Scientist: The target is an ester cyclase from Actinomycetes: MTTIDDVTQLVRDYGRLWDADAPRDLVDRVLAPEVVDHDPQPGQQPGREGLRQVLELYHAVFPDLRLTDDDVLVCADRAVLRWHATGTHEGDQLGIPATHREIRFAGIDIVRIEGGRVVERWGYGNDLQVQQQLS

The starting design is an 84-residue minibinder: SKSSKKVLNSFLDRLDRKAEKLIDKKDEKMQKKYKKFKKIAEKHVKKIIKKGEKKGGLDEKTMAKLRFLEGNLMQQMMLILALQ

The predicted pose of the binder on its target:
Amino acid sequence: MTTIDDVTQLVRDYGRLWDADAPRDLVDRVLAPEVVDHDPQPGQQPGREGLRQVLELYHAVFPDLRLTDDDVLVCADRAVLRWHATGTHEGDQLGIPATHREIRFAGIDIVRIEGGRVVERWGYGNDLQVQQQLS
Amino acid sequence: SKSSKKVLNSFLDRLDRKAEKLIDKKDEKMQKKYKKFKKIAEKHVKKIIKKGEKKGGLDEKTMAKLRFLEGNLMQQMMLILALQ
Repeated sequence: MTTIDDVTQLVRDYGRLWDADAPRDLVDRVLAPEVVDHDPQPGQQPGREGLRQVLELYHAVFPDLRLTDDDVLVCADRAVLRWHATGTHEGDQLGIPATHREIRFAGIDIVRIEGGRVVERWGYGNDLQVQQQLS
Repeated sequence: SKSSKKVLNSFLDRLDRKAEKLIDKKDEKMQKKYKKFKKIAEKHVKKIIKKGEKKGGLDEKTMAKLRFLEGNLMQQMMLILALQ
């Protein structure tokens, strides 16, 4: 990855991983096999396979999940993605009966890029506000 | 199988113990919410165990899925209670 345009596209593809209709092989093209998630879900396996589990969980709970990349800021081998997302609460895999409500998410991810793939991520979201919408 | 039932019961006992620490026994509304939560959790644990049994038992992949489910359910319980 040698240009700002190439890094920007990788970051937008990283955001697209969260879209329920994203191509299944996008995870393999975007994430390095041993990517480090500094803000993992409890019990998350290491590496790309752990993030695949997280994506699968979110897609099961919100089968129409759609992320919008509000800001992409690139500096050297790092980028910041500010995003919001929407999805309908249809799955009960998190122990809450389906509410069928549209849920609005927002957050910021920071990624480090090496060899054209994401090798590290930090992620921060609005979990408490999301829980309020599910109440 | 007896091994599968032991895994299921241990999982649910850990949820019960966490809920017991966090939810006032006299809070009928929250006890009712927890009962629904636990019933849904049991459904998903059974699904994972059933898939594992079809593949010849509860291998490490199956146990990893159960640990991931448990972690997410525990976090969800904490979030529900934070709104009280």

Where do they meet?

Colleague: Every structure and outcome here is a computational prediction, not an assay result. The binder's second helix lies along the target loop from Asp92 to Pro97. Its third helix also touches that loop, as well as the target's Gln41 to Gln45 loop and helical residues including Gln53, Val54, Leu57 and Gln131.

Scientist: What does Phe68→Leu/Leu73→Tyr do to the binder?

Colleague: Predicted binding is sharply reduced, and no reliable pose emerges. Binder Phe68 originally rests against target Gln41, Gly43, Gln44, Gln53, Val54 and Leu57, while Leu73 meets target Leu94. Leucine may cover too little of the ring's patch, or tyrosine may crowd the loop.

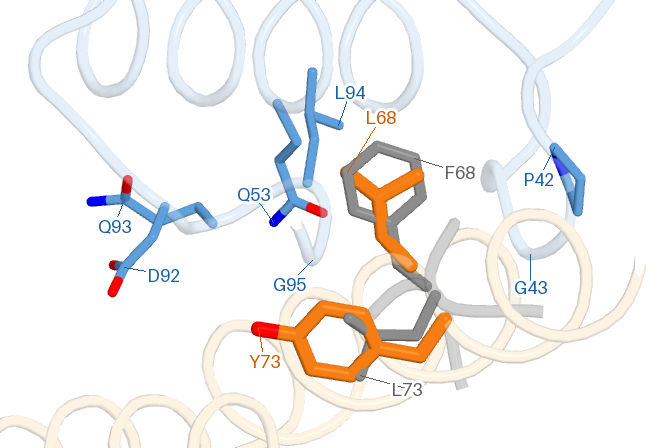
Phe68→Leu/Leu73→Tyr is shown with old side chains gray, new ones orange, and target residues, including Gln53 and Leu94, blue. Throughout, dashed lines are the polar contacts of just the one model drawn; a bond that most other predictions lack is treated as absent in the text.

Scientist: And Ile40→Tyr/His44→Arg/Asn72→Phe?

Colleague: It ranks far below the start, with its placement uncertain. Binder Ile40 ordinarily fits against target Asp92, Gly95, Ile96 and Pro97, and His44 hydrogen-bonds to that aspartate. The larger replacements may lack room.

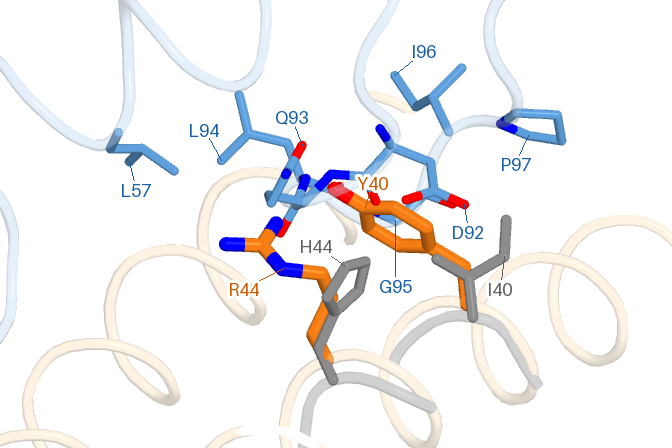
Ile40→Tyr/His44→Arg is overlaid on the earlier pose beside target Asp92 to Pro97.

Scientist: What about Phe37→Ile/Gln76→Met/Leu79→Asn?

Colleague: This is predicted to diminish binding. Binder Ile37 only grazes target Gly95, where the ring rests in the start. Met76 gives up a hydrogen bond to target Gln131, and Asn79 loses target Asp127. Binder Leu73 and Leu83 also lose packing, suggesting a looser interface.

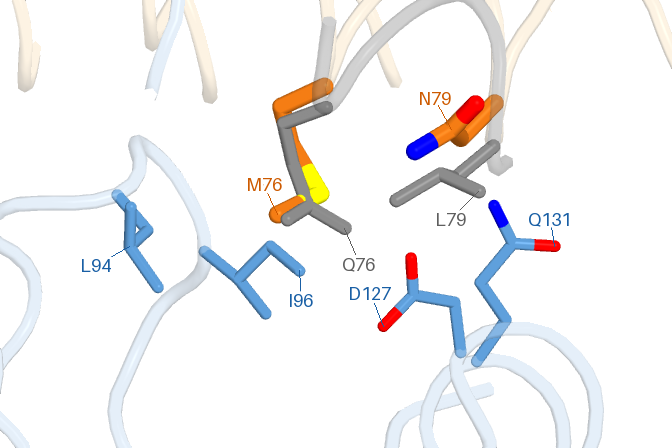
Gln76→Met/Leu79→Asn appears with target Leu94, Ile96, Asp127 and Gln131.

Scientist: How does Gln76→Thr/Leu79→Met fare?

Colleague: It ranks higher and becomes the best design so far. Binder Thr76 stays against target Leu94 and Ile96, trading the Gln131 hydrogen bond for one to Leu94's backbone. Binder Met79 retains target Gln131 but not Asp127, and some packing elsewhere disappears. Threonine's hydroxyl and methyl may suit a loop offering both backbone and hydrophobic surface, though neither edit is isolated.

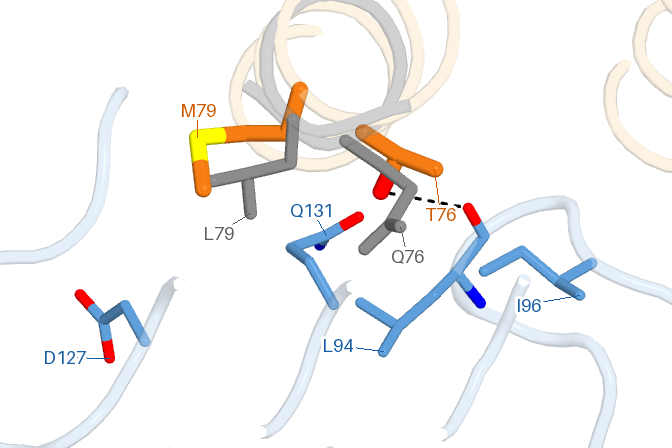
Gln76→Thr/Leu79→Met appears with target Leu94, Ile96, Asp127 and Gln131.

Scientist: Building on that, what about Arg67→Gln/Phe68→Ile/Gln75→Tyr?

Colleague: The variant is predicted to bind far more weakly. Binder Ile68 reaches only target Gly43 and Gln44, while contacts at binder positions 67 and 75 are unchanged. Losing the broad ring is the likeliest cause.

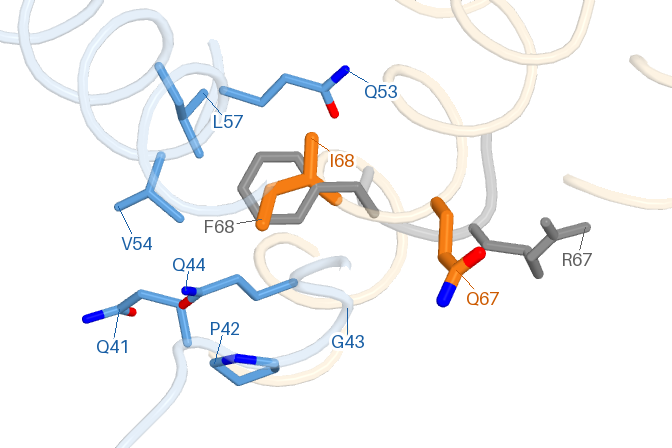
Arg67→Gln/Phe68→Ile is drawn with target Gln41 to Gln44, Gln53, Val54 and Leu57.

Scientist: And Ile40→Ala/Ala64→Ser/Met79→Gln?

Colleague: That is predicted to be severely damaging, leaving no dependable pose. Alanine probably cannot replace isoleucine's packing against target Asp92, Gly95 and Pro97, and glutamine makes binder position 79 more polar. Serine's effect near target Gln45 cannot be separated out.

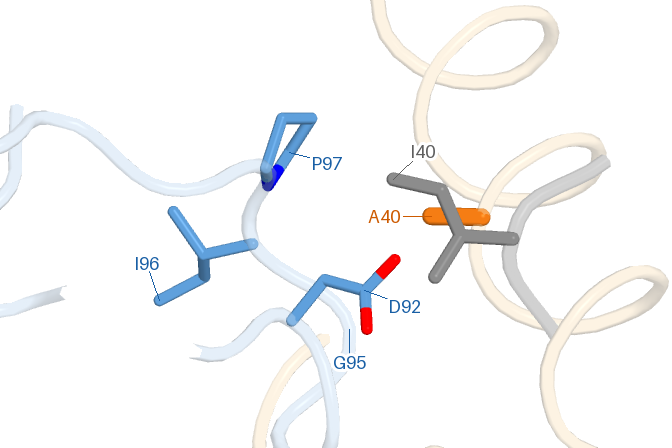
Ile40→Ala is shown beside target Asp92, Gly95, Ile96 and Pro97.

Scientist: What happens with Phe68→Gln/Ile80→Phe?

Colleague: Predicted binding is reduced. Binder Gln68 loses target Gln41, Val54 and Leu57. Binder Phe80 adds target Gln131 and Leu134, and Asn72 and Met79 also gain contacts, but apparently not enough to replace the ring at 68.

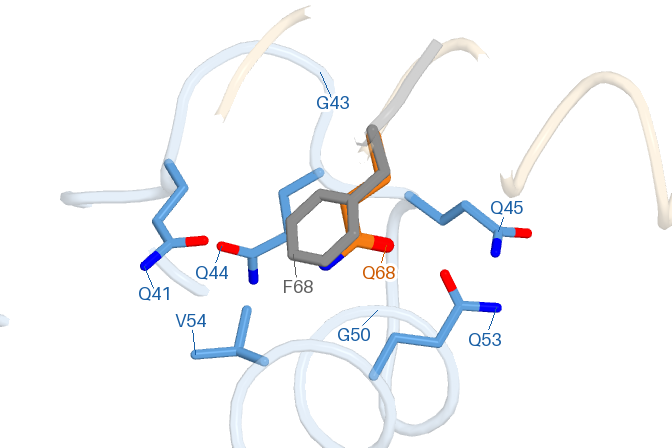
Phe68→Gln appears among target Gln41, Gly43, Gln44, Gln53 and Val54.

Scientist: How about Ile40→Leu/Phe68→Met/Met79→Lys/Leu83→Ile?

Colleague: It ranks much lower and cannot be placed reliably. Flexible methionine may be a poor substitute for a flat ring, and lysine brings charge to a position that rests on target Gln131. Any of the edits could contribute.

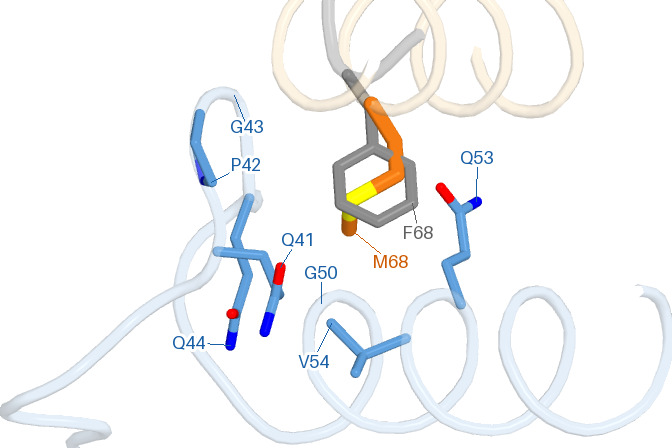
Phe68→Met is drawn with target Gln41 to Gln44, Gln53 and Val54.

Scientist: And Ile40→Leu/Gly71→Tyr?

Colleague: Predicted binding falls steeply, with no settled pose. Binder Gly71 just brushes target Pro42, so tyrosine could collide there. Leucine's different branching may also spoil the fit against target Gly95 and Pro97.

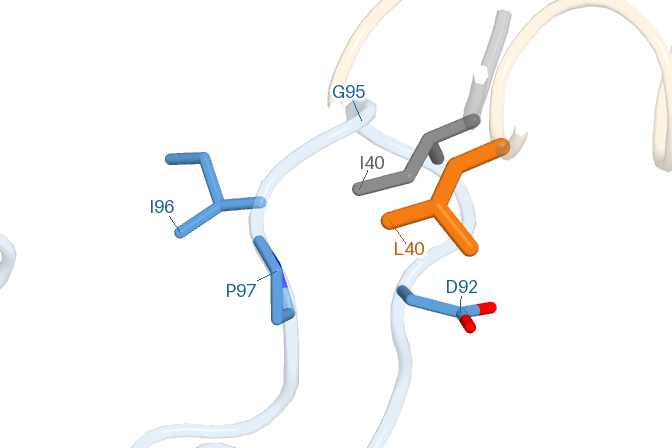
Ile40→Leu is shown beside target Asp92, Gly95, Ile96 and Pro97.

Scientist: What does Arg67→Lys/Phe68→Leu/Leu73→Asp/Gln75→Glu do?

Colleague: It is predicted to diminish binding greatly, and the arrangement is uncertain. Besides removing the ring, it puts acids at positions facing target Leu94 and Pro42, where burying charge is probably costly.

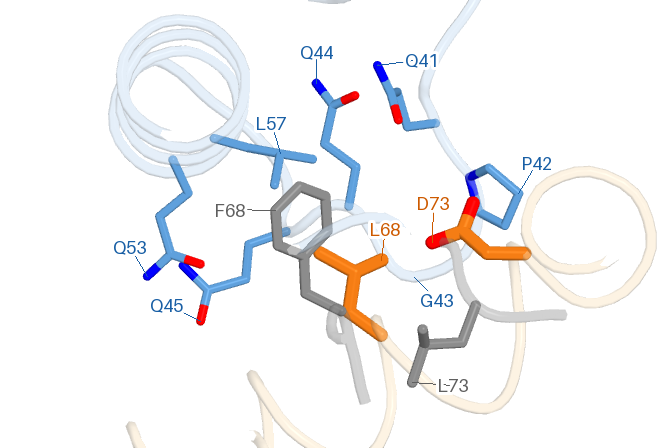
Phe68→Leu/Leu73→Asp is overlaid on the earlier pose with target Gln41 to Gln45, Gln53 and Leu57.

Scientist: And His44→Asn/Asn72→Gln/Ile80→Leu?

Colleague: Predicted binding is improved, making this the best design so far. Binder Asn44 keeps the hydrogen bond to target Asp92 and adds one to its backbone. Gln72, one methylene longer than asparagine, turns glancing contacts into hydrogen bonds with target Gln41 and Pro42's backbone, plus packing against Leu57 and Leu94. These gains seem to outweigh lost packing at binder positions 36, 64 and 80.

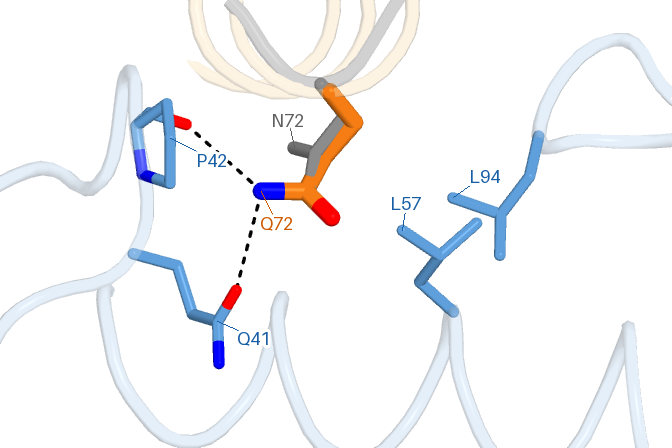
Asn72→Gln appears among target Gln41, Pro42, Leu57 and Leu94.

Scientist: From there, what about Phe37→Ala/Phe68→His?

Colleague: The pair ranks far lower, without a trustworthy pose. Alanine removes the ring covering target Gly95, and the smaller, more polar histidine probably suits target Val54 and Leu57 less well.

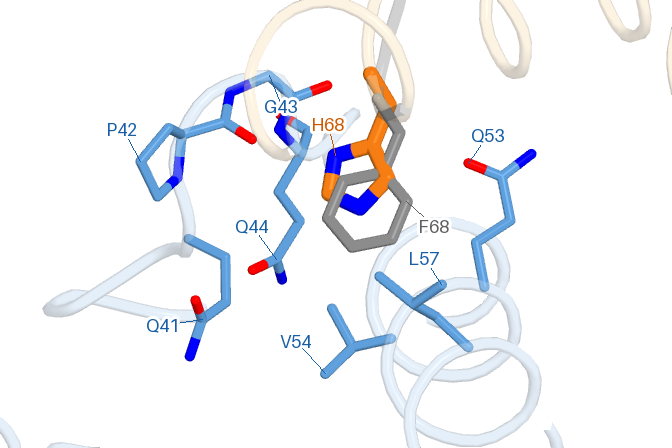
Phe68→His is overlaid on the earlier pose near target Gly43, Gln53, Val54 and Leu57.

Scientist: How does Lys36→Arg/Ala64→Ser/Met78→Glu/Leu81→Phe fare?

Colleague: It is predicted to be advantageous, and all four edits carry forward. Binder Ser64 gains a hydrogen bond to target Gln53, and Met79 now reaches target Ile96. Binder Arg36 only skims target Pro97, like the lysine, while Glu78 and Phe81 make no lasting contact. Serine's hydroxyl is a plausible contributor, which would implicate its companion edits in the earlier Ser64 variant.

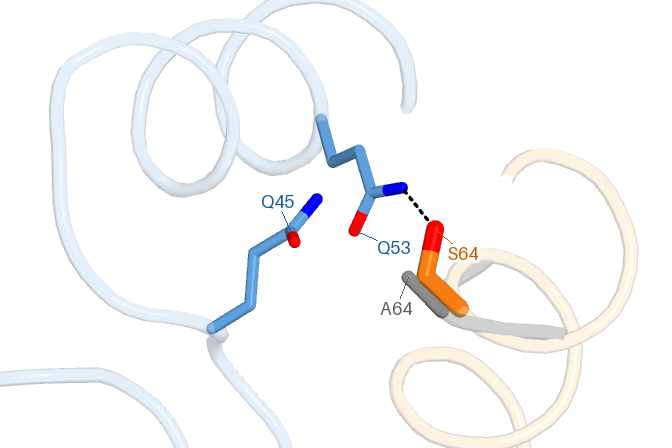
Ala64→Ser is shown with target Gln45 and Gln53.

Scientist: And Lys43→Ile/Asn44→Trp/Phe68→Trp/Leu69→Asp?

Colleague: This variant is predicted to bind much more weakly, with no clear pose. It removes the binder side chains that hold target Asp92, Lys43 by a salt bridge and Asn44 by hydrogen bonds. The tryptophans may also be too bulky.

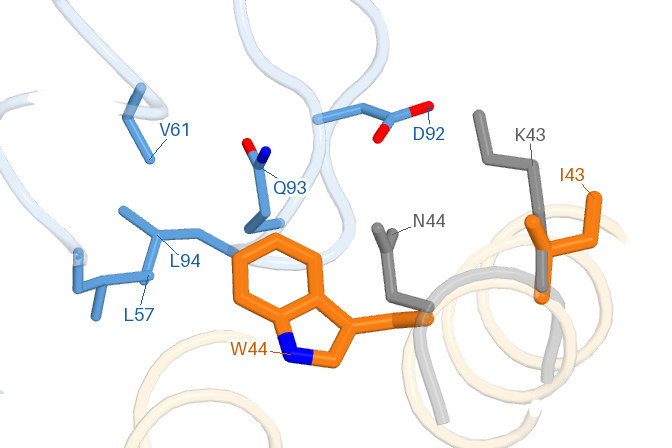
Lys43→Ile/Asn44→Trp is overlaid on the earlier pose near target Asp92, Gln93 and Leu94.

Scientist: What about Asn44→Val/Met79→Gly?

Colleague: It is predicted to be highly damaging, and placement is again unreliable. Valine's side chain cannot hydrogen-bond to target Asp92. Glycine removes the side chain touching target Ile96 and Gln131 and may destabilize the binder's helix.

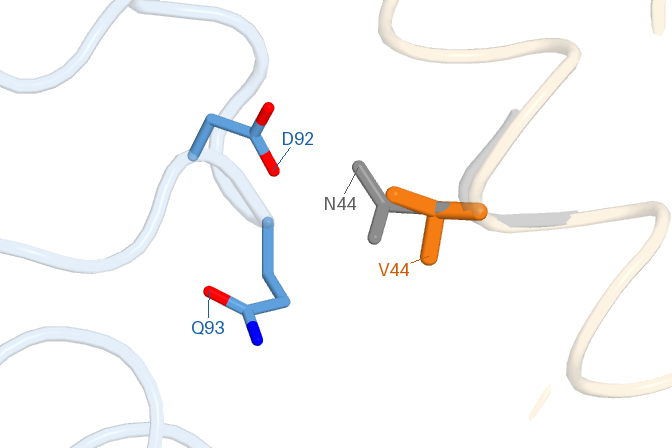
Asn44→Val is overlaid on the earlier pose beside target Asp92 and Gln93.

Scientist: And Lys25→Pro/Lys29→Glu/Leu73→His?

Colleague: It ranks lower. Binder His73 still meets target Leu94, and binder positions 25 and 29 remain without steady contacts. Yet Asn44 loses a hydrogen bond to target Asp92 and packing against Gln93, while Gln72 loses its bond to target Gln41. The contacts don't reveal which edit is responsible.

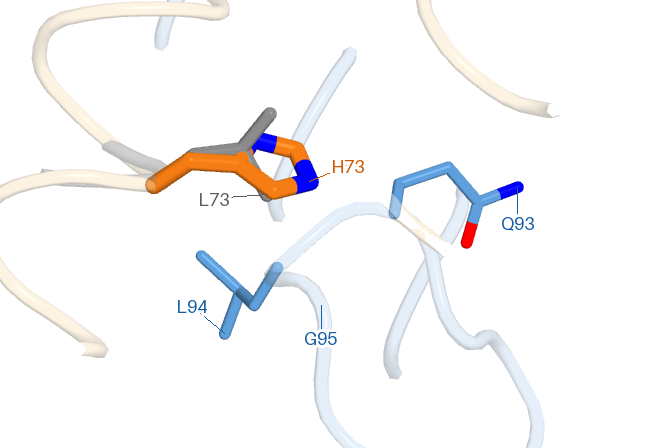
Leu73→His appears beside target Gln93, Leu94 and Gly95.

Scientist: Which design is best overall?

Colleague: The one combining Lys36→Arg/His44→Asn/Ala64→Ser/Asn72→Gln/Gln76→Thr/Met78→Glu/Leu79→Met/Ile80→Leu/Leu81→Phe ranks far above the start, with a confidently predicted interface. Its sequence is: SKSSKKVLNSFLDRLDRKAEKLIDKKDEKMQKKYKRFKKIAEKNVKKIIKKGEKKGGLDEKTMSKLRFLEGQLMQTMEMLFALQ

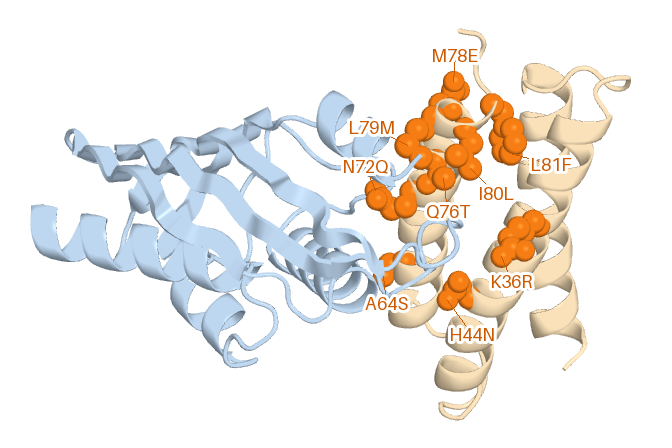
The final complex shows the target in pale blue and the binder in pale orange, with changed side chains as orange spheres.

Scientist: So what does this target want from a binder?

Colleague: The predictions favor hydrophobic packing alongside well-placed polar groups. Binder Phe68 covers the target patch around Gly43, Val54 and Leu57, while binder Phe37, Ile40, Leu73 and Met79 line the target's Leu94 to Pro97 stretch. Among the binder's polar residues, Lys43 and Asn44 hold target Asp92, Ser64 reaches target Gln53, Gln72 bonds to target Gln41 and Pro42, and Thr76 bonds to the backbone of target Leu94.

They disfavor replacing binder Phe68 or Ile40, stripping away the partners of target Asp92, and putting polar or charged side chains at binder positions 73 and 79. Because every variant combines edits, each of these preferences remains an inference.